A binder for this site on a histidine phosphatase family protein from Azospirillum had to meet two chemical demands at once. The target's strands presented backbone groups needing hydrogen bonds and hydrophobic side chains needing cover, while the surrounding loops and helices mixed tryptophans with charged residues, many of them arginines. All structures and binding effects described here were predicted, not measured.

Target sequence: MIRLAFLRHGITAWNREGRIQGRTDIPLAPESREQLAALTLPPDWRDAALHASPLSRAMETATILGKSRPVHTDPRLIEMDWGAWEGMHGRDLRADPASGYRDLEQWGWDFRPPNGESPADVRERLRGWLNSIQDQSPLPPGER

Starting minibinder, 89 residues: MVVFYQRSDSRRPRMFALLPGGEIEPVDDPADIPDGPDIYFAEEDDEESLERLAAHFYFAEQLRDAAAEDGDPELRAAIRRLLRRMLAE

Backbone model:
Amino acid sequence: MIRLAFLRHGITAWNREGRIQGRTDIPLAPESREQLAALTLPPDWRDAALHASPLSRAMETATILGKSRPVHTDPRLIEMDWGAWEGMHGRDLRADPASGYRDLEQWGWDFRPPNGESPADVRERLRGWLNSIQDQSPLPPGER
Amino acid sequence: MVVFYQRSDSRRPRMFALLPGGEIEPVDDPADIPDGPDIYFAEEDDEESLERLAAHFYFAEQLRDAAAEDGDPELRAAIRRLLRRMLAE
Repeated sequence: MIRLAFLRHGITAWNREGRIQGRTDIPLAPESREQLAALTLPPDWRDAALHASPLSRAMETATILGKSRPVHTDPRLIEMDWGAWEGMHGRDLRADPASGYRDLEQWGWDFRPPNGESPADVRERLRGWLNSIQDQSPLPPGER
Repeated sequence: MVVFYQRSDSRRPRMFALLPGGEIEPVDDPADIPDGPDIYFAEEDDEESLERLAAHFYFAEQLRDAAAEDGDPELRAAIRRLLRRMLAE
């Protein structure tokens, strides 16, 4: 049996601005590092293996919360690709009837931003990652 | 996303949030997770359920980020309904 803990990366400038981020490598906001350093993982998780998206905000978050333990980077853990919507303000997409953002309640696993990924696409690559850690083997080859 | 994993004999809890100040709070509805650095604990016997939860987490966090800061309660409620429906299939 495997226990997983999923952690959102620390706050970035785009989080504060309401801008869609995904594959765009926006770093942690300056004060976020201090806020993260003040947190401690629950005792049951302090020795767990750390895996992170290759994006800097995720790697930095993992390094800080893991208290400098090794962090295993896996490209299959990268955030969803929001395509042409990356960098746009959510409120601007809501204001534009042509975007389809107002219909978000009708979205689902197959929803896809223009030129982006769907949640189903993310699920498929996370399946690959999950399979790789259920073995007692080292990290899968070619992950860098 | 940052993932922590370990082998365990313990049964779930399904989901927990790590609150500011280091406290842990159970999350019965993933769509109701509070703001801040969030940790979700998932323990499943079924690999398909686990990968589905992980993908849902990605989508939920990125969608909430896109809708944050304006404090629009109708938008947040709509997002919550979408996310809850996706988990229920």

The binder's first and fourth strands paired with target strands, and its two helices lay against the neighbouring loops and helices.

## Candidate 1

With E51->W + H56->L in the binder's first helix, predicted binding was essentially unchanged. The tryptophan reached target L126 and L130 but gave up a salt bridge to target R127, while the leucine sat more firmly against target W109. Added packing may simply have offset the lost charge pair. The starting design was retained.

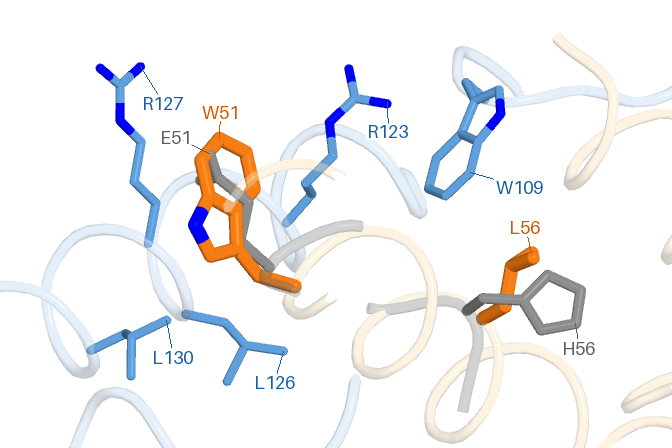
E51->W + H56->L beside target W109, R123, L126, R127 and L130, with old side chains gray, new ones orange and target residues blue. Dashes in these pictures mark polar contacts in a single prediction; a bond that most other predictions lack is treated as absent in the text.

## Candidate 2

D9->R + E44->R was predicted to improve binding. Binder loop position 9 had no lasting target contact in either form, and position 44, on the fourth strand, only grazed the target. Nearby, binder D45 gained hydrogen bonds to target I2 and Q134, so the benefit may have been indirect. Both arginines were carried forward.

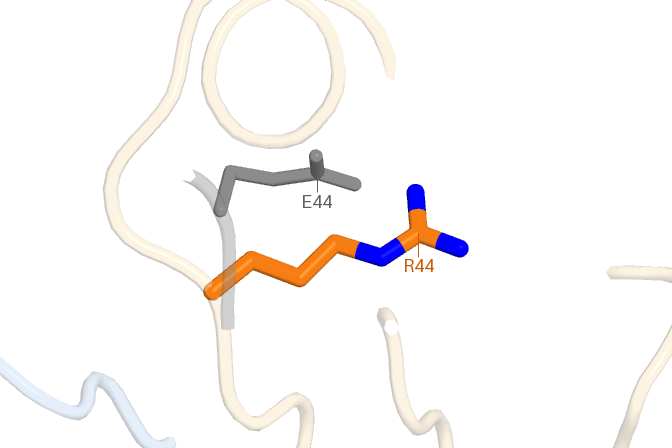
E44->R, with the old binder laid onto the new pose and no target residue near enough to draw.

## Candidate 3

Predicted binding was weaker with A42->Y + M86->F than for the best design so far, and the pair was dropped. On the fourth strand, tyrosine lay against target F6 as alanine had. In the second helix, phenylalanine still met target G108, W109 and P119, but the backbone hydrogen bond to W109 disappeared. A rigid ring may fit there less well than flexible methionine, though neither substitution was tested alone.

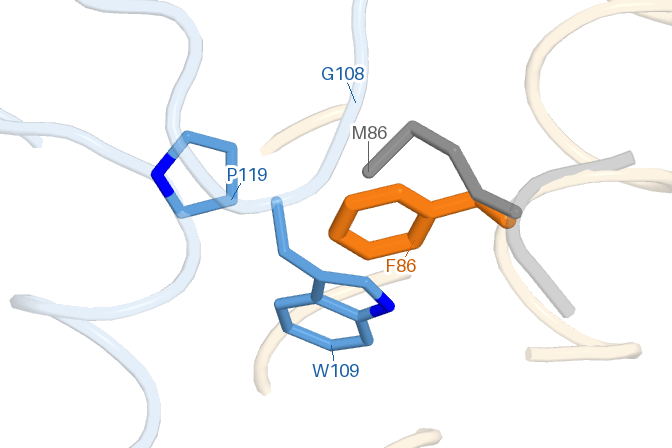
M86->F with target G108, W109 and P119.

## Candidate 4

Y40->V + A42->L made no appreciable difference to predicted binding and was not kept. Binder position 40 only brushed target F6 before and after, while leucine at 42 exchanged alanine's packing on that ring for glancing contacts with target L4, A5 and F6. These fourth-strand positions seemed to tolerate aliphatic side chains.

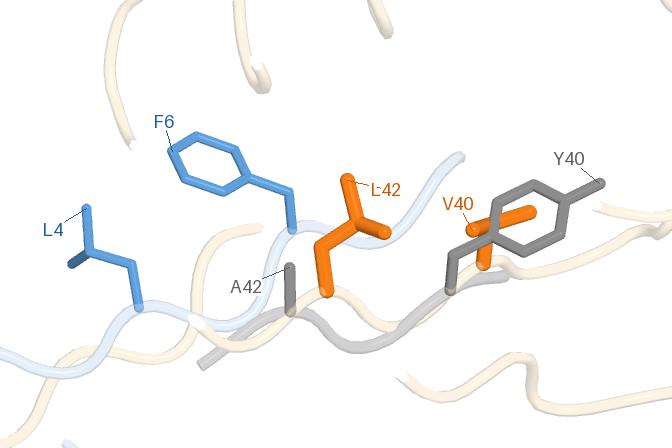
Y40->V + A42->L near target L4 and F6.

## Candidate 5

Expected affinity stayed about level with Y5->L + D65->S, which was set aside. In the first strand, leucine preserved the backbone pairing with target A49 and the packing against I2, L4, H51 and I133. In the first helix, serine lost aspartate's salt bridge to target R8 but kept the hydrogen bond to N15. Much of each residue's role thus survived.

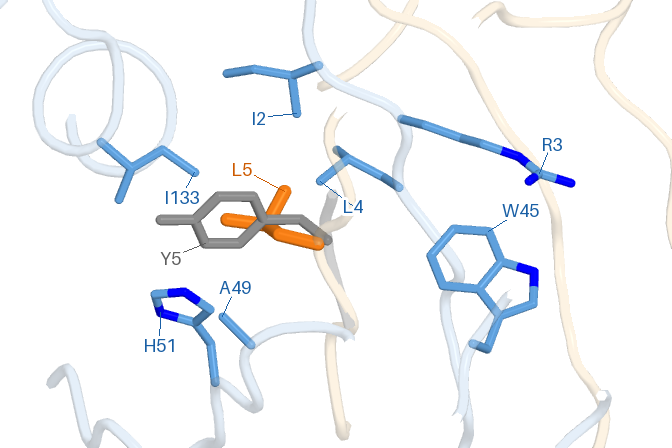
Y5->L among target I2, L4, A49, H51 and I133.

## Candidate 6

F4->L + R85->H was expected to reduce affinity and was rejected. Leucine held the first strand's hydrophobic contacts with target L7, L41, W45 and L50. The clearer loss lay in the second helix, where arginine had hydrogen bonded to the backbone of target E105 and W107 and histidine found no stable partner. Its shorter reach was a plausible cause, although leucine's smaller volume could also have mattered.

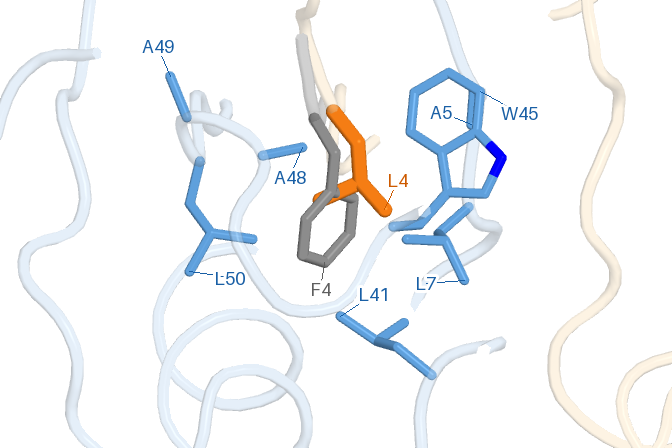
F4->L with target A5, L7, L41, W45 and L50.

## Candidate 7

Y58->F + D70->P was predicted to impair binding, so neither was adopted. Removing the hydroxyl from binder Y58, in the first helix, removed a hydrogen bond to the backbone of target L77, and packing on I78 and E79 went too. Proline in the following loop abolished a salt bridge to target R94. Either polar loss could have been responsible.

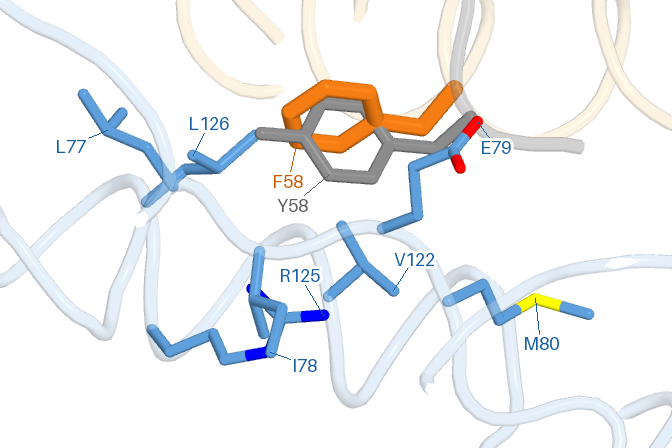
Y58->F beside target L77, I78, E79, V122 and L126.

## Candidate 8

Predicted binding was stronger with R12->E + E48->R + E61->R + Q62->E, and all four entered the best design so far. Binder positions 12 and 48 made no persistent target contact before or after. In the first helix, glutamate at 62 kept glutamine's hydrogen bond to the backbone of target Q21 and added a salt bridge to target R8. That pairing may have helped, but the new binder R61 put a positive charge beside the same arginine, and no single substitution could be credited.

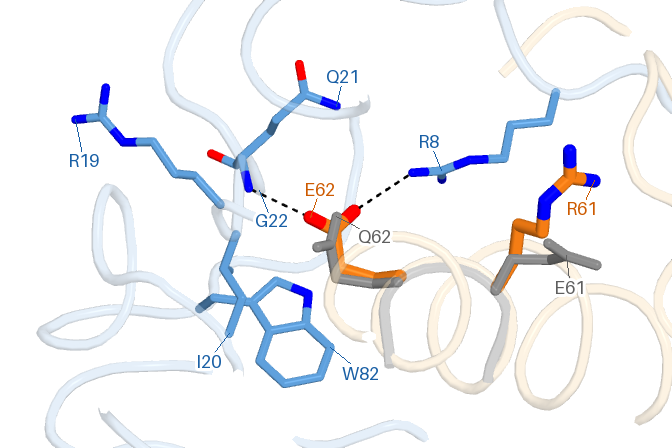
E61->R + Q62->E with target R8, I20, Q21 and W82.

## Candidate 9

S10->T + D45->V left predicted binding much as it was, and both loop substitutions were discarded. Threonine lost serine's contact with target R3. Valine gave up hydrogen bonds to target Q134 but paired with the backbone of I2 and lay against R3 and L4, apparently an even trade.

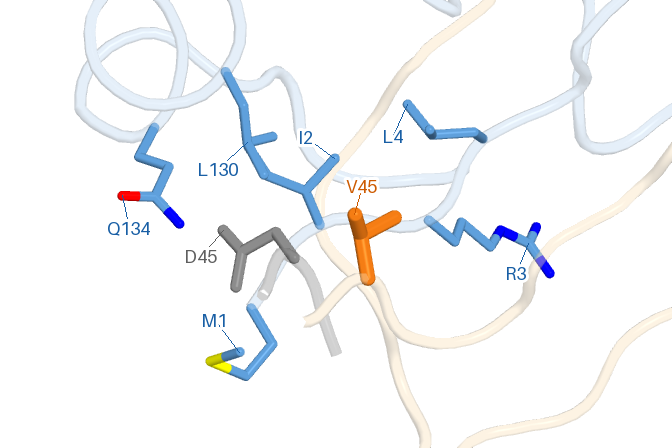
D45->V among target I2, R3, L4, L130 and Q134.

## Candidate 10

No real change in affinity was expected from Y5->T + R7->Y, and this first-strand pair was not retained. Threonine maintained the backbone pairing with target A49 and added a hydrogen bond to H51. Tyrosine rested on target M1, which arginine had only skimmed. As in candidate 5, binder position 5 appeared not to need a ring.

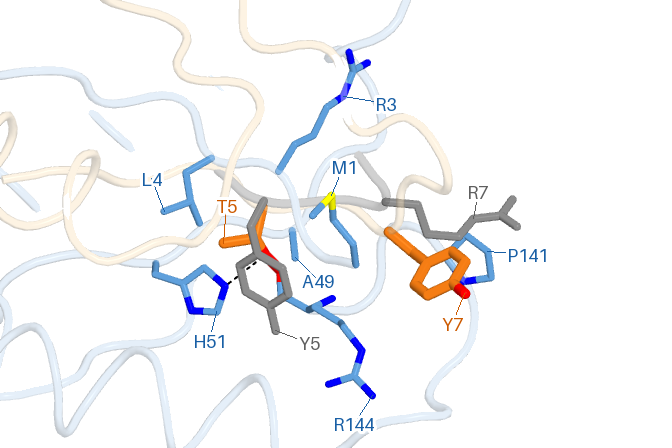
Y5->T + R7->Y with target M1, R3, L4, A49 and H51.

## Candidate 11

P37->K + E62->N roughly matched the best design so far in predicted binding and did not replace it. Binder loop position 37 lost only a faint contact with target L39. Asparagine at 62 kept the hydrogen bond to target Q21 and the packing on W82, but not the salt bridge to R8. This cast doubt on that bridge as the sole explanation for candidate 8.

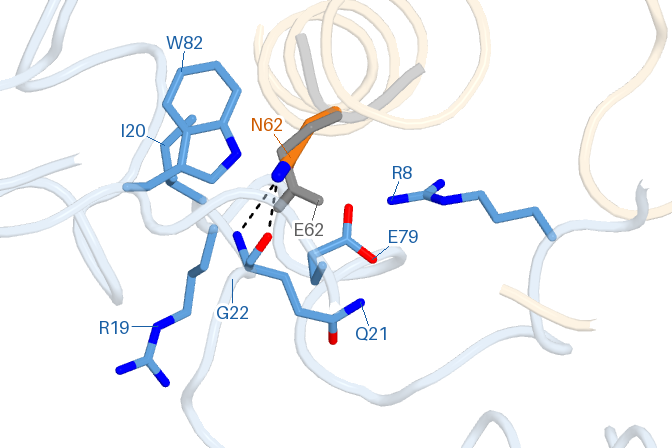
E62->N near target R8, I20, Q21 and W82.

## Candidate 12

With A78->S + M86->Y in the second helix, predicted binding was weaker, and the pair was dropped. Serine added a hydrogen bond to target E105. Tyrosine bonded to the backbone of target W107 and G108, but lost methionine's packing on P119 and its backbone hydrogen bond to W109. Both aromatic replacements at 86 had now broken that bond, suggesting a preference for methionine, although each came with another substitution.

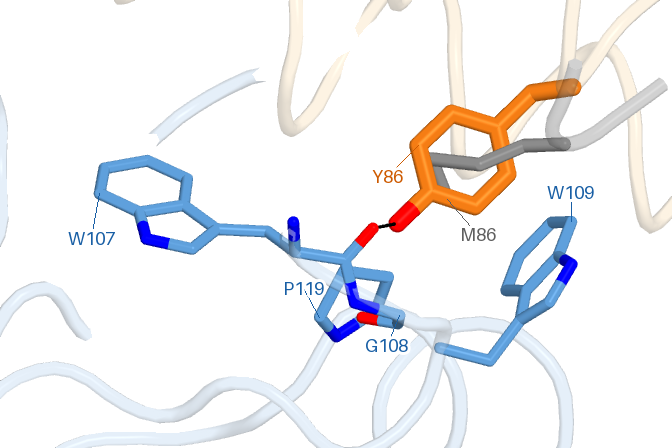
M86->Y with target W107, G108, W109 and P119.

## Candidate 13

A54->W + L63->F, both in the first helix, was predicted to impair binding severely and was rejected. Alanine had fitted against target W109, V122 and R123. Tryptophan touched more residues, reaching target M80, P119 and L126, while phenylalanine at 63 lost leucine's contact with target W107. Binder M1 also lost contacts with target L7, R8 and E79. The added bulk probably forced a wider rearrangement of an already close fit.

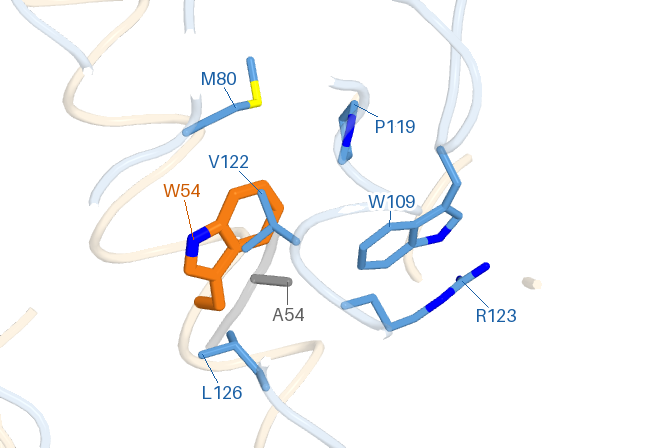
A54->W among target M80, W109, P119, V122, R123 and L126.

## Candidate 14

R7->N + I39->V + D70->E + I79->V was expected to reduce affinity and went no further. Binder position 7 remained peripheral, glutamate at 70 preserved the salt bridge to target R94, and valine at 79 settled against target L104. Valine at 39, on the fourth strand, kept target L7 but lost A5, and binder D65 lost its hydrogen bond to target N15. These modest changes did not single out a cause.

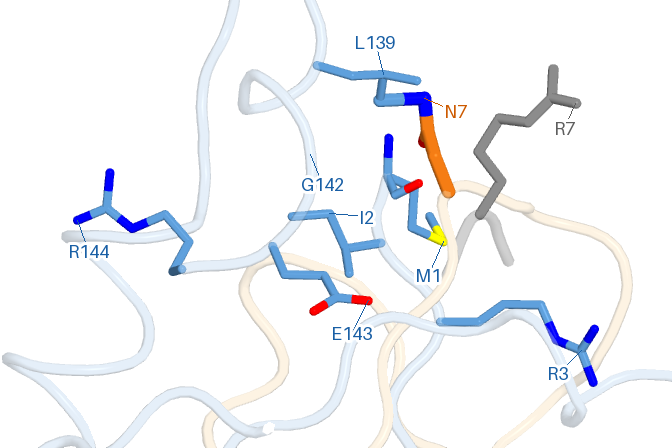
R7->N near target M1, I2, R3, L139 and E143.

## Candidate 15

Predicted binding weakened with Q6->E + F59->V, so both were discarded. In the first strand, glutamine had paired with the backbone of target R3, hydrogen bonded to that of D44 and packed on W45 and A48; glutamate merely rested against R3. In the first helix, phenylalanine had spanned target M80, W82, F111 and P119, whereas valine reached only P119. Underfilling that hydrophobic pocket and loosening the strand were both credible causes.

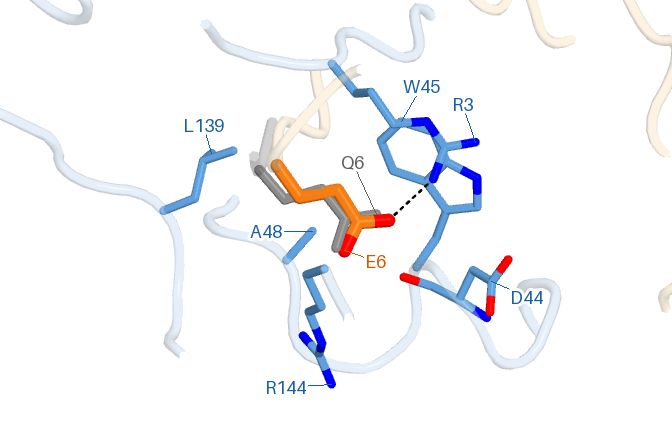
Q6->E with target R3, D44, W45, A48, L139 and R144.

## Candidate 16

Q6->E + I24->A + F41->L + A78->I was predicted to impair binding and was not kept. Glutamate now formed a salt bridge with target R3 but again lost glutamine's hydrogen bonds. Leucine at 41, on the fourth strand, lost the aromatic contact with target W45. Binder position 24 stayed marginal, and isoleucine at 78 added target L104. The recurrence of Q6->E made it a suspect, without isolating its effect.

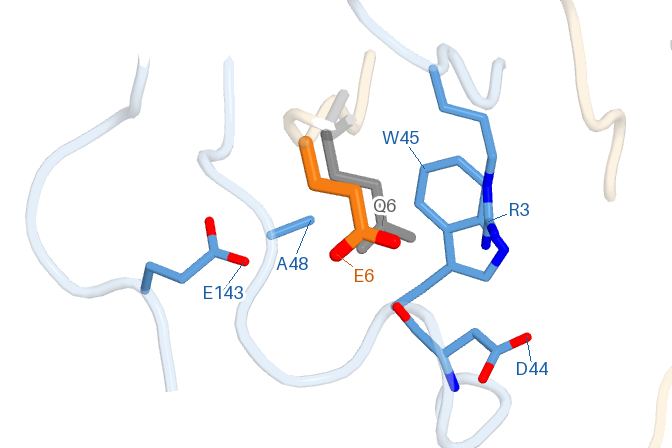
Q6->E with target R3, D44, W45, A48 and E143.

## Candidate 17

G36->D + Y40->L was expected to enhance affinity, and both were carried forward. Binder loop position 36 had no regular target partner either way, and leucine at 40 paired with and packed against target F6 just as tyrosine had. The local contacts therefore did not explain the gain. The first strand may have seated better, since binder V2, V3 and F4 picked up target L7, L4 and A48, respectively, although other contacts were lost.

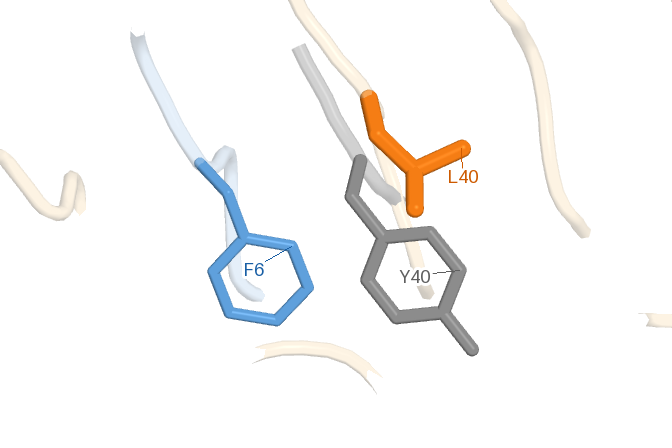
Y40->L beside target F6.

## Candidate 18

For D38->G + R44->G, predicted binding was weaker, and the best design so far stood. Aspartate at 38 had made only light contacts, but binder R44 had by now acquired a backbone pairing with target I2, which glycine lost. Glycine has the necessary backbone groups, so its flexibility may instead have frayed the fourth strand.

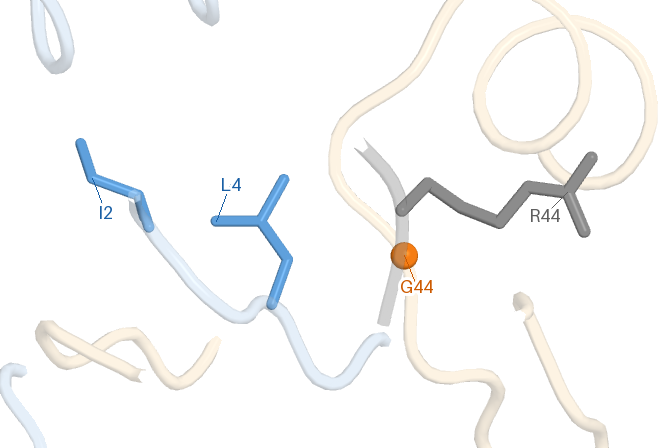
R44->G near target I2 and L4.

## Candidate 19

M1->F + R11->W was expected to reduce affinity sharply and was rejected. At the binder's N terminus, phenylalanine retained backbone hydrogen bonds to target S53 and E79, but lost the one to L77 and the packing on L77 and L126, lying against R8 instead. Tryptophan at loop position 11 lost only a slight contact with target M1. Displacement of the terminal side chain from its hydrophobic seat seemed the likelier cause, though an effect on the loop could not be excluded.

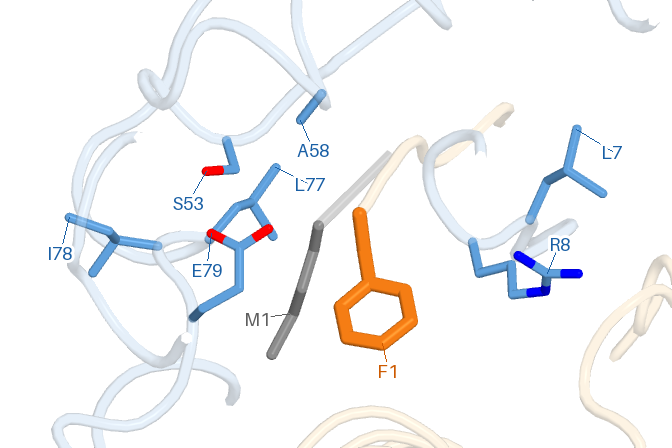
M1->F with target L7, R8, S53, L77 and E79.

## The resulting design

The overall best was candidate 17, with predicted binding far stronger than the start's and a confidently modelled interface. It carried D9->R + R12->E + G36->D + Y40->L + E44->R + E48->R + E61->R + Q62->E.

Final sequence: MVVFYQRSRSREPRMFALLPGGEIEPVDDPADIPDDPDILFAERDDERSLERLAAHFYFARELRDAAAEDGDPELRAAIRRLLRRMLAE

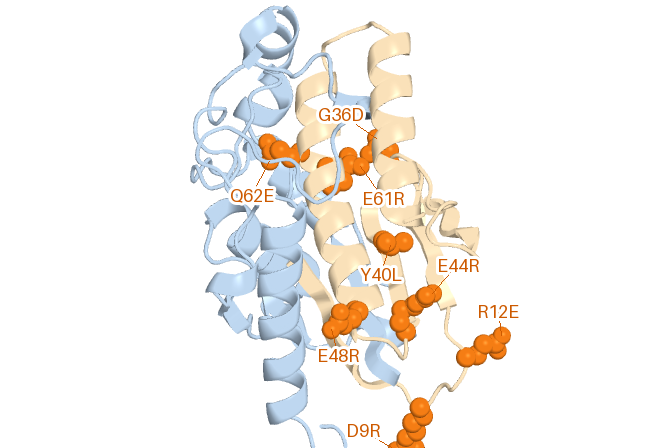
The final complex, with the target pale blue, the binder pale orange and side chains that differ from the start as orange spheres.

The predictions favored a binder that paired with the target's strands through residues 1 to 8, 40, 42 and 44. Hydrophobic side chains at binder M1, V2, V3, F4, I39 and F41 covered the adjoining nonpolar surface, with neutral glutamine at 6 and leucine suitable at 40. Position 5 accepted smaller residues.

Along the helices, they favored a small side chain at binder position 54, tyrosine at 58, phenylalanine at 59 for the pocket around target W82, and flexible methionine at 86 beside target W109. Polar anchors completed the interface: a hydrogen-bonding residue at 62 for the backbone of target Q21, aspartate at 70 for target R94, and arginine at 85 for the backbone of target E105 and W107.

Because substitutions always came in groups, these preferences remained inferences. The predictions argued against aromatic bulk at binder positions 1, 54 and 86, glycines in the fourth strand, glutamate at 6, and shrinking the interface phenylalanines. The computed gains came from changing charges around the interface and position 40 within it, while leaving the other hydrophobic residues in place.